Lessons from a nanobody against a bacterial peptidase domain

The target was a bacterial Peptidase M15A C-terminal domain-containing protein.

Target sequence: MSNMYLSPHFRLSEFTRSATAERLQINNQPDAAHLQNLMQLAQSLEEVRALFNVPLLVSSGYRSAALNQAVGGVATSDHAQGLAADFTVQGQSVQEVCQAIERSGIRFDQLIFEQGVTDWVHLGIGSRMRQQVLSWRRGVGYVPGIRKIETGGV

Starting nanobody, numbered sequentially rather than by an antibody scheme: QVQLQESGGGLVQPGGSLRLSCAASGLTVTIRFMSWYRQAPGKERELVATTFSSSDFTQYADSVKGRFTISRDNAKNTVSLQMNSLKPEDTAVYYCNLLGYSGGRLVSYWGQGTQVTVSS

The two are predicted to dock like this:
């Protein structure tokens, strides 16, 4: 299995590693088409990295169809195409990262401030390239814009 | 209409060399990557080498590092792959690929492929 660089700062393994895939013995390696999507995704993440000049910590990237199903992802997820990454930026709050990306002119399809037990950034580069900016919280769903979503439906 | 034409394939003995070339014409996109892929019979297509059009960054598959060199000639819109110290396991159809930006999307273009056969 190659641990090749997709870009100066991002290796393929950063997008494909998954404890769930290891535990369930699921092959999570991209085919040539998904690899090309990850090459483009890595370029988008290089632009984000340049805003902060510190490492991005990718927690989820490519999910094969089997892995995507195992983690409860929707079949049309950009992660299943190698077109999305979930990450944090070392030393930065997730809300501030999302706000910086929103203001930067970086092109994307979706930018989502995800609020769970811990927070993360979801950046998608699906072909629609909508520049859609959302926030999400379990039990509430999606709302427009970058904002903290309060427990209890606010 | 973006078109990619590969050339330079053929039959060569182990330890030999070949130079593949890929000429791009009809460019209507902003080029992001030019790459060589290969596909051996019964195997999945794999990335061999890639170069980013806007930088000197290159990347190689582990199996070809130190033996293959990718290069560009911007005046001719050509990417080349110098293949040295060839081994039987390098036998495959080699495909040129261009990954370019068109209409806010990344679009992939493929050549028709050129056969490389390494056999004693």
């Amino acid at each position: 299995m190659s641990n090749m660089y997709l870009s100066p700062h991002f290796r393929l393994s950063e997008f494909t590693r998954s404890a769930t895939a290891e535990r369930l013995q699921i092959n999570n390696q991209p085919d040539a088409a998904h690899l090309q999507n990850l090459m483009q995704l890595a370029q988008s993440l290089e632009e984000v990295r340049a805003l902060f000049n510190v490492p991005l910590l990718v927690s989820s990237g490519y999910r094969s169809a089997a892995l995507n199903q195992a983690v409860g992802g929707v079949a049309t997820s950009d992660h299943a195409q190698g077109l999305a990454a979930d990450f944090t930026v070392q030393g930065q709050s997730v809300q501030e990262v999302c706000q910086a990306i929103e203001r930067s002119g970086i092109r994307f399809d979706q930018l989502i401030f995800e609020q769970g037990v811990t927070d993360w950034v979801h950046l998608g580069i699906g072909s629609r390239m909508r520049q859609q900016v959302l926030s999400w919280r379990r039990g509430v769903g999606y709302v427009p814009g970058i904002r903290k979503i309060e427990t209890g439906g606010v | 209409q973006v078109q990619l034409q590969e050339s330079g394939g053929g039959l060569v003995q182990p330890g030999g060399s070949l130079r593949l070339s890929c000429a791009a014409s009809g460019l209507t996109v902003t080029i992001r990557f030019m790459s060589w892929y290969r596909q051996a019979p019964g195997k999945e297509r794999e990335l061999v080498a890639t170069t980013f059009s806007s930088s000197d960054f290159t990347q190689y598959a582990d199996s070809v590092k130190g033996r293959f060199t990718i290069s560009r000639d911007n005046a001719k819109n050509t990417v080349s792959l110098q293949m040295n110290s060839l081994k039987p396991e390098d036998t495959a159809v080699y495909y040129c690929n261009l990954l370019g930006y068109s209409g806010g999307r990344l679009v992939s273009y493929w050549g028709q492929g050129t056969q490389v056969t390494v056999s004693s």

Every structure and binding outcome here is a prediction from a modelled interface, not a measurement.

When Y101F was introduced into the nanobody's CDR3, the predicted complex was much tighter. Y101 had made no steady contact, whereas F101 packed against the target's Q40, and the backbone of framework residue D62 gained a hydrogen bond to the target's S2. Removing the hydroxyl may have let the ring settle more easily against the glutamine. This mutant became the running best.

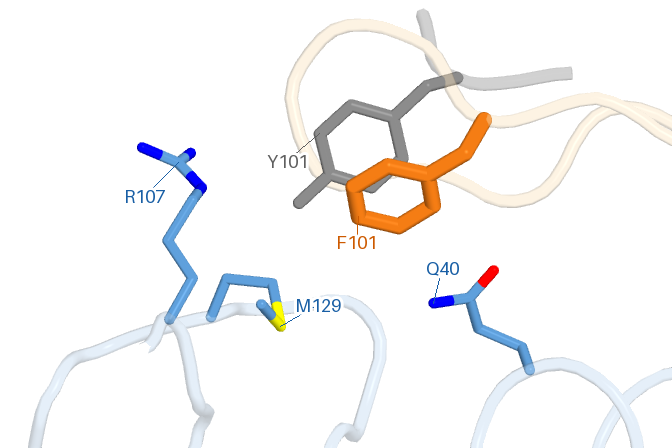
Y101F, with the old side chain in gray, the new one in orange and target residues Q40, R107 and M129 in blue. The close-ups each come from a single predicted structure, whose polar contacts are dashed; the discussion ignores those that don't recur across predictions.

The predicted outcome of L106I, also in CDR3, was a large loss of binding. L106 had packed on the target's Q40, and I106 touched both Q40 and N37. Binder F52 gained contact with target P8, but the D62 hydrogen bond disappeared. Isoleucine branches next to the backbone, which may have suited this loop poorly despite the added contacts.

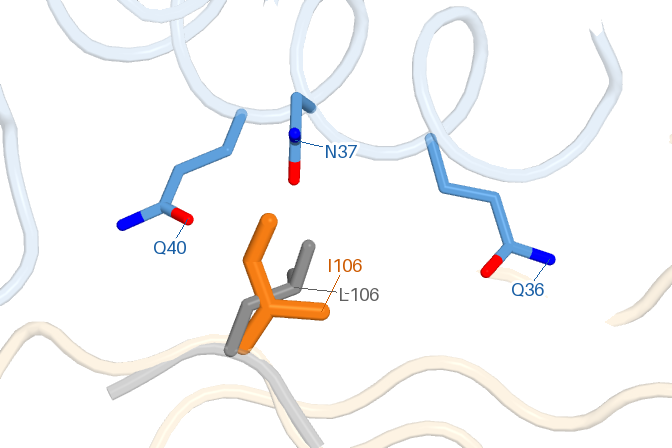
L106I with target residues Q36, N37 and Q40.

The R32Y mutant, altered in CDR1, was expected to bind far worse than the running best. R32 had only grazed the target's Q40 and Q43, yet with tyrosine there the nanobody could not be placed reliably. Such light contacts did not explain so large an effect.

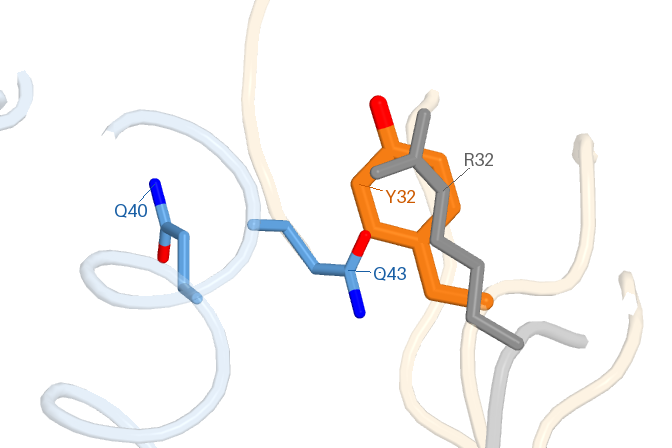
R32Y with target residues Q40 and Q43.

Due to R32S, the modelled interaction was severely undermined. Again no dependable binding arrangement emerged. Since a small side chain failed as a large ring had, bulk alone was unlikely to be the problem.

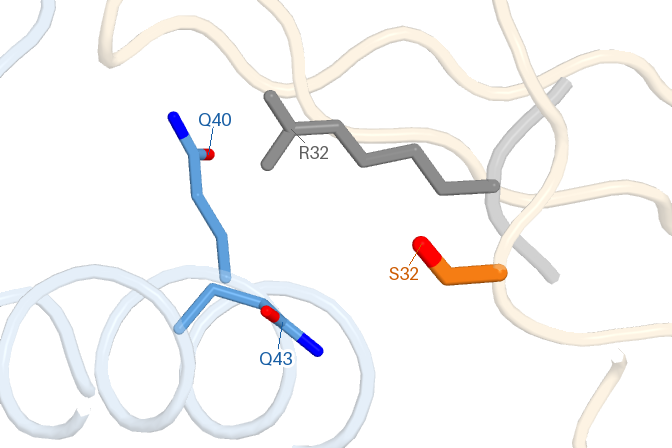
R32S with target residues Q40 and Q43.

With R32K, the predicted complex was much weaker. Lysine kept the positive charge and brushed the target's Q43, but the binder lost its D62 hydrogen bond and the packing of F101 on target Q40. Together, these substitutions suggested a need for arginine itself, perhaps for its reach and its flat, hydrogen-bonding guanidinium group.

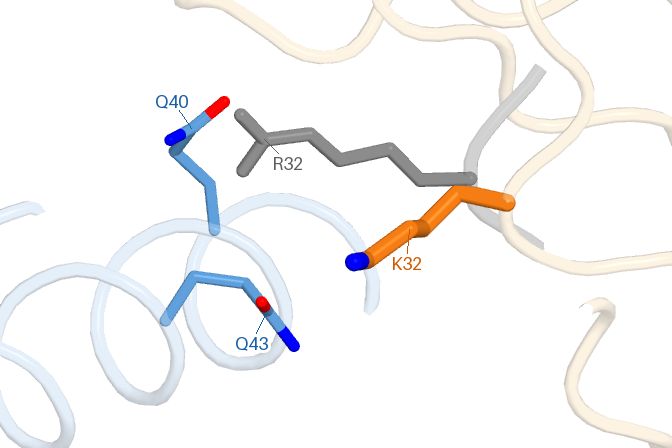
R32K with target residues Q40 and Q43.

The computed outcome of T50I, in CDR2, was a loss of binding. T50 had scarcely reached the target's M39, while I50 packed against it, and the D62 hydrogen bond was lost. Isoleucine is a natural partner for methionine, but the larger side chain may have nudged the nanobody out of position. Y101F remained the only mutation kept.

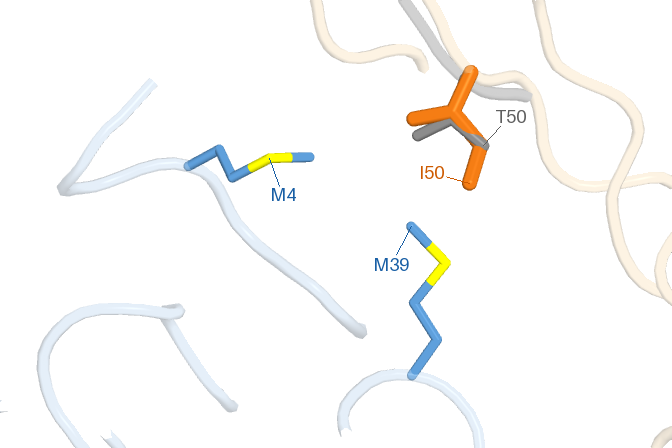
T50I with target residues M4 and M39.

The F33Y mutant, changed in CDR1, was predicted to bind better. F33 had packed on the target's M39 and Q43. Y33 preserved that packing and added hydrogen bonds to Q43 and the backbone of target L6, so the hydroxyl plausibly found polar partners without disturbing the ring's fit.

Elsewhere, binder Y37 packed on target Q36, R105 hydrogen-bonded to the backbone of target I125, and the L106 backbone bonded to target Q40. The D62 bond was lost, as was the packing of binder F57 on P8 and F101 on Q40. F33Y joined Y101F in the running best.

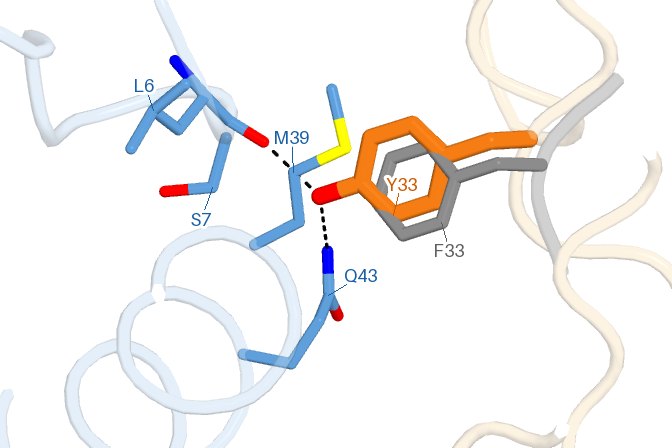
F33Y with target residues L6, S7, M39 and Q43.

Due to L99I, in CDR3, the predicted interaction was greatly undermined. L99 had packed on the target's Q36 and M39, but I99 reached only Q36. The hydrogen bonds from binder R105 and L106 also vanished. New contacts, from binder Y33 to the M39 backbone, F57 to P8 and W110 to Q36, did not compensate. Branching near the backbone may again have distorted the loop.

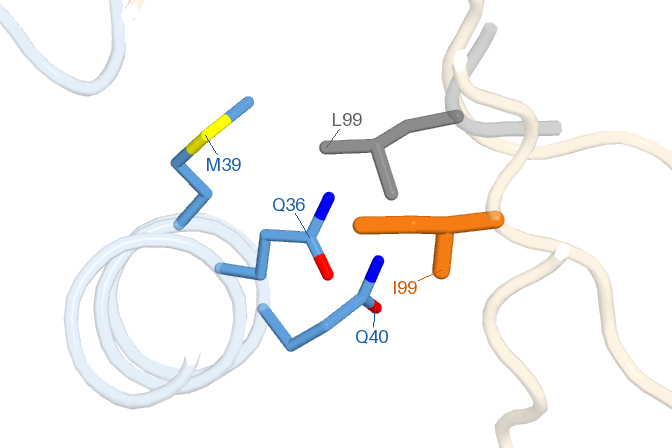
L99I with target residues Q36 and M39.

When Y33M was introduced, the computed complex was far weaker. No trustworthy pose was found, so new contacts could not be read. Methionine lacks both the ring that had lain against the target's M39 and Q43 and the hydroxyl suited to bonding with L6 and Q43.

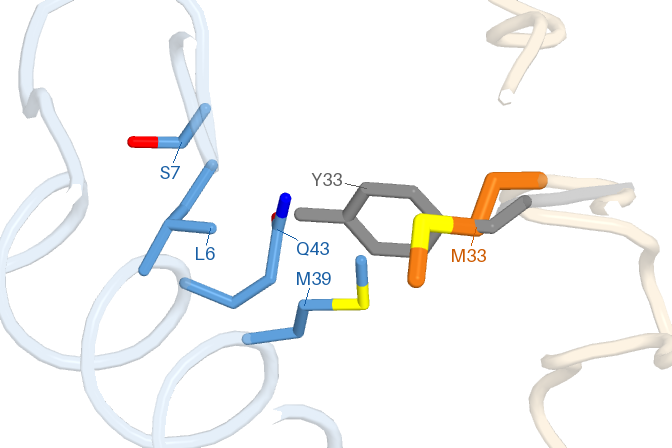
Y33M laid onto the earlier design's pose, with target residues L6, S7, M39 and Q43.

The expected outcome of S108Y, in CDR3, was a large loss of binding. S108 had hydrogen-bonded to the target's Q36, and the mutant had no convincing placement. Tyrosine also carries a hydroxyl, but on a much longer, bulkier side chain that probably could not fit the same spot.

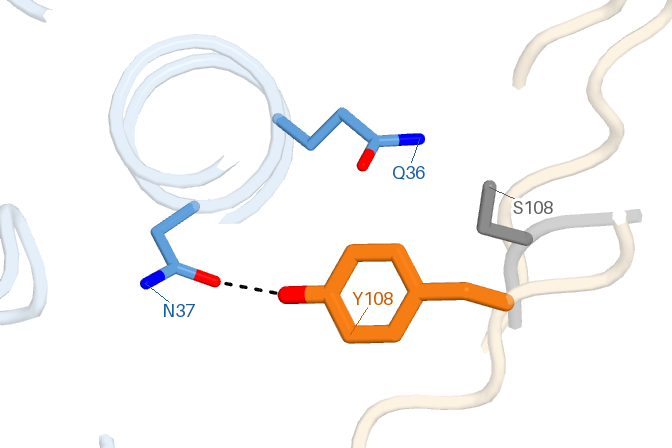
S108Y with target residues Q36 and N37.

The R105S mutant, also in CDR3, was predicted to bind about equally well. R105 had packed on the target's Q40 and M129 and bonded to the I125 backbone, whereas S105 only skimmed Q40. Binder Y37 lost its packing on Q36, and L106 its backbone bond to Q40. However, binder R32 gained a hydrogen bond to Q43, and F101 packed on Q40 and Q43, possibly offsetting the losses. The mutation was not kept.

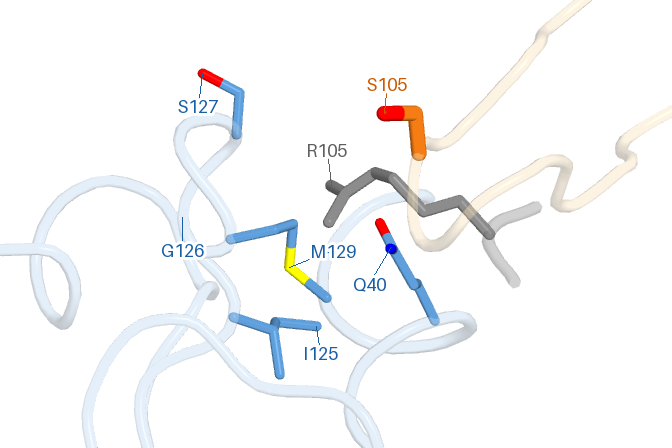
R105S with target residues Q40, I125 and M129.

Due to Y33L, the modelled interaction was sharply undermined, and the nanobody's position became uncertain. Leucine could supply neither tyrosine's flat face against the target's M39 and Q43 nor its hydrogen bonds. Hydrophobicity alone seemed insufficient here.

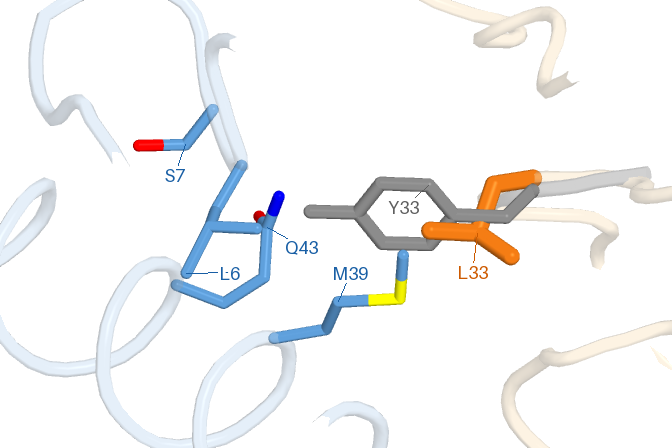
Y33L laid onto the earlier design's pose, with target residues L6, S7, M39 and Q43.

When L99M was introduced, the predicted complex was essentially no different, and leucine was retained. M99 packed on the target's Q36 but not M39, while binder R32 and F101 gained contacts with Q43. Since I99 had also lost M39, that loss alone could not account for isoleucine's poor showing. Methionine, like leucine, is unbranched at the beta carbon, which supported the explanation based on shape.

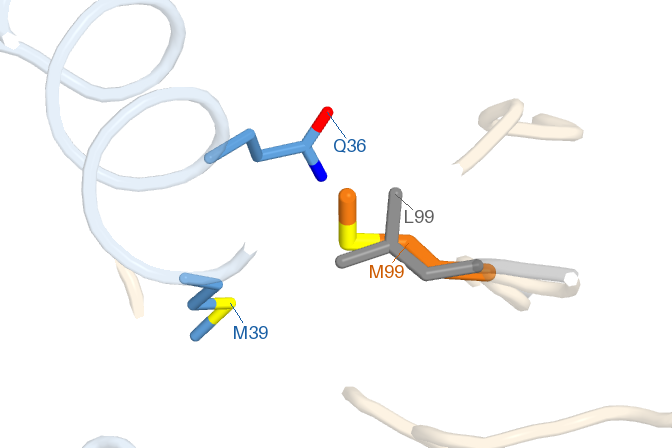
L99M with target residues Q36 and M39.

The predicted outcome of Y33S was a large loss of binding, with no reliable pose. Serine kept a hydroxyl, but was presumably too short to reach the target's L6 backbone or cover M39. Across the residues tried at this position, the ring appeared essential and the hydroxyl a bonus.

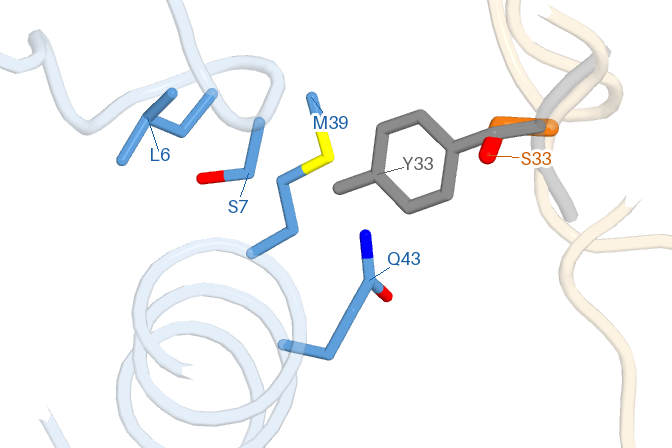
Y33S laid onto the earlier design's pose, with target residues L6, S7, M39 and Q43.

The L106Q mutant was expected to bind better. L106 had packed on the target's Q40 and bonded to it through the backbone, while Q106 hydrogen-bonded to both N37 and Q40. An amide can donate and accept hydrogen bonds, so it likely matched these target amides better than leucine or isoleucine did. Binder R32 also bonded to Q43, and F57 and F101 regained their packing on P8 and Q40, although Y37 lost its packing on Q36 and R105 its bond to I125. L106Q was added to the running best.

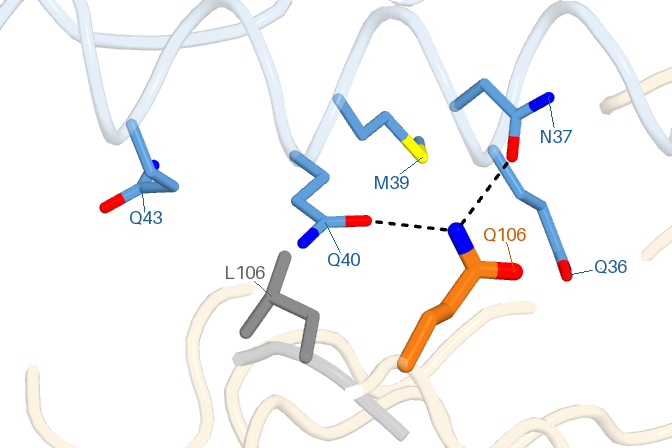
L106Q with target residues Q36, N37, M39, Q40 and Q43.

Due to G103L, in CDR3, the computed interaction was little changed. Both residues hydrogen-bonded to the target's R107 through their backbone, which probably explained why adding a side chain mattered so little. Glycine was retained.

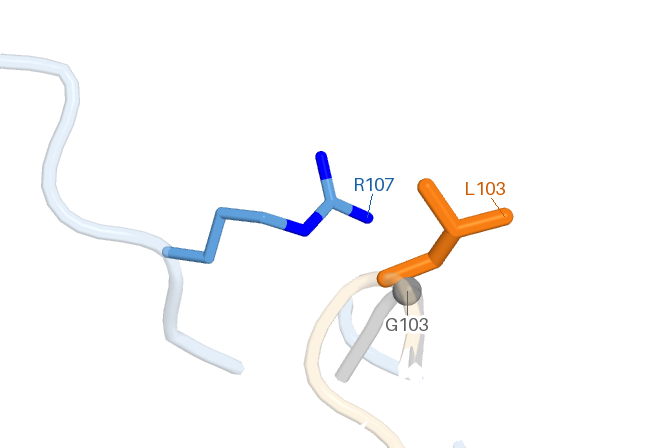
G103L with target residue R107.

The best design overall carried Y101F, F33Y and L106Q. It had a confidently modelled interface and was predicted to bind far better than the starting nanobody.

Final sequence: QVQLQESGGGLVQPGGSLRLSCAASGLTVTIRYMSWYRQAPGKERELVATTFSSSDFTQYADSVKGRFTISRDNAKNTVSLQMNSLKPEDTAVYYCNLLGFSGGRQVSYWGQGTQVTVSS

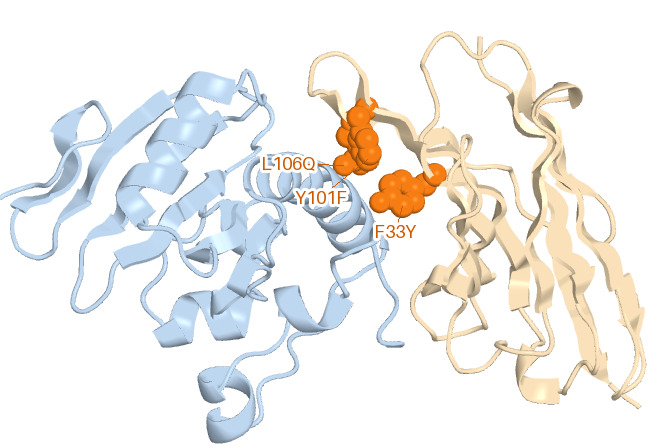
The final complex, with the target in pale blue, the binder in pale orange and the side chains that differ from the start as orange spheres.

The predictions favored a binder that met the target's helical Q36, N37, M39, Q40 and Q43 with a mixture of rings and hydrogen bonds. On the binder, they favored tyrosine at 33 to cover M39 and bond to L6 and Q43, arginine at 32 beside Q43, phenylalanine at 101 against Q40 and Q43, and glutamine at 106 for N37 and Q40. Target Q36 was served by a small serine at 108 and leucine or methionine at 99, along with binder Y37 and N97. Binder L47, F52, F57, Q59 and D62 contacted the target's N-terminal loop, although these positions were never varied.

The predictions disfavored replacing R32, removing the ring at 33, adding bulk at 108 and placing isoleucine at 50, 99 or 106. Positions 103 and 105 tolerated the substitutions tried. Extra hydrophobic contact did not by itself improve predicted binding, and the gains came from modest changes that matched polarity to the target while largely preserving side-chain size.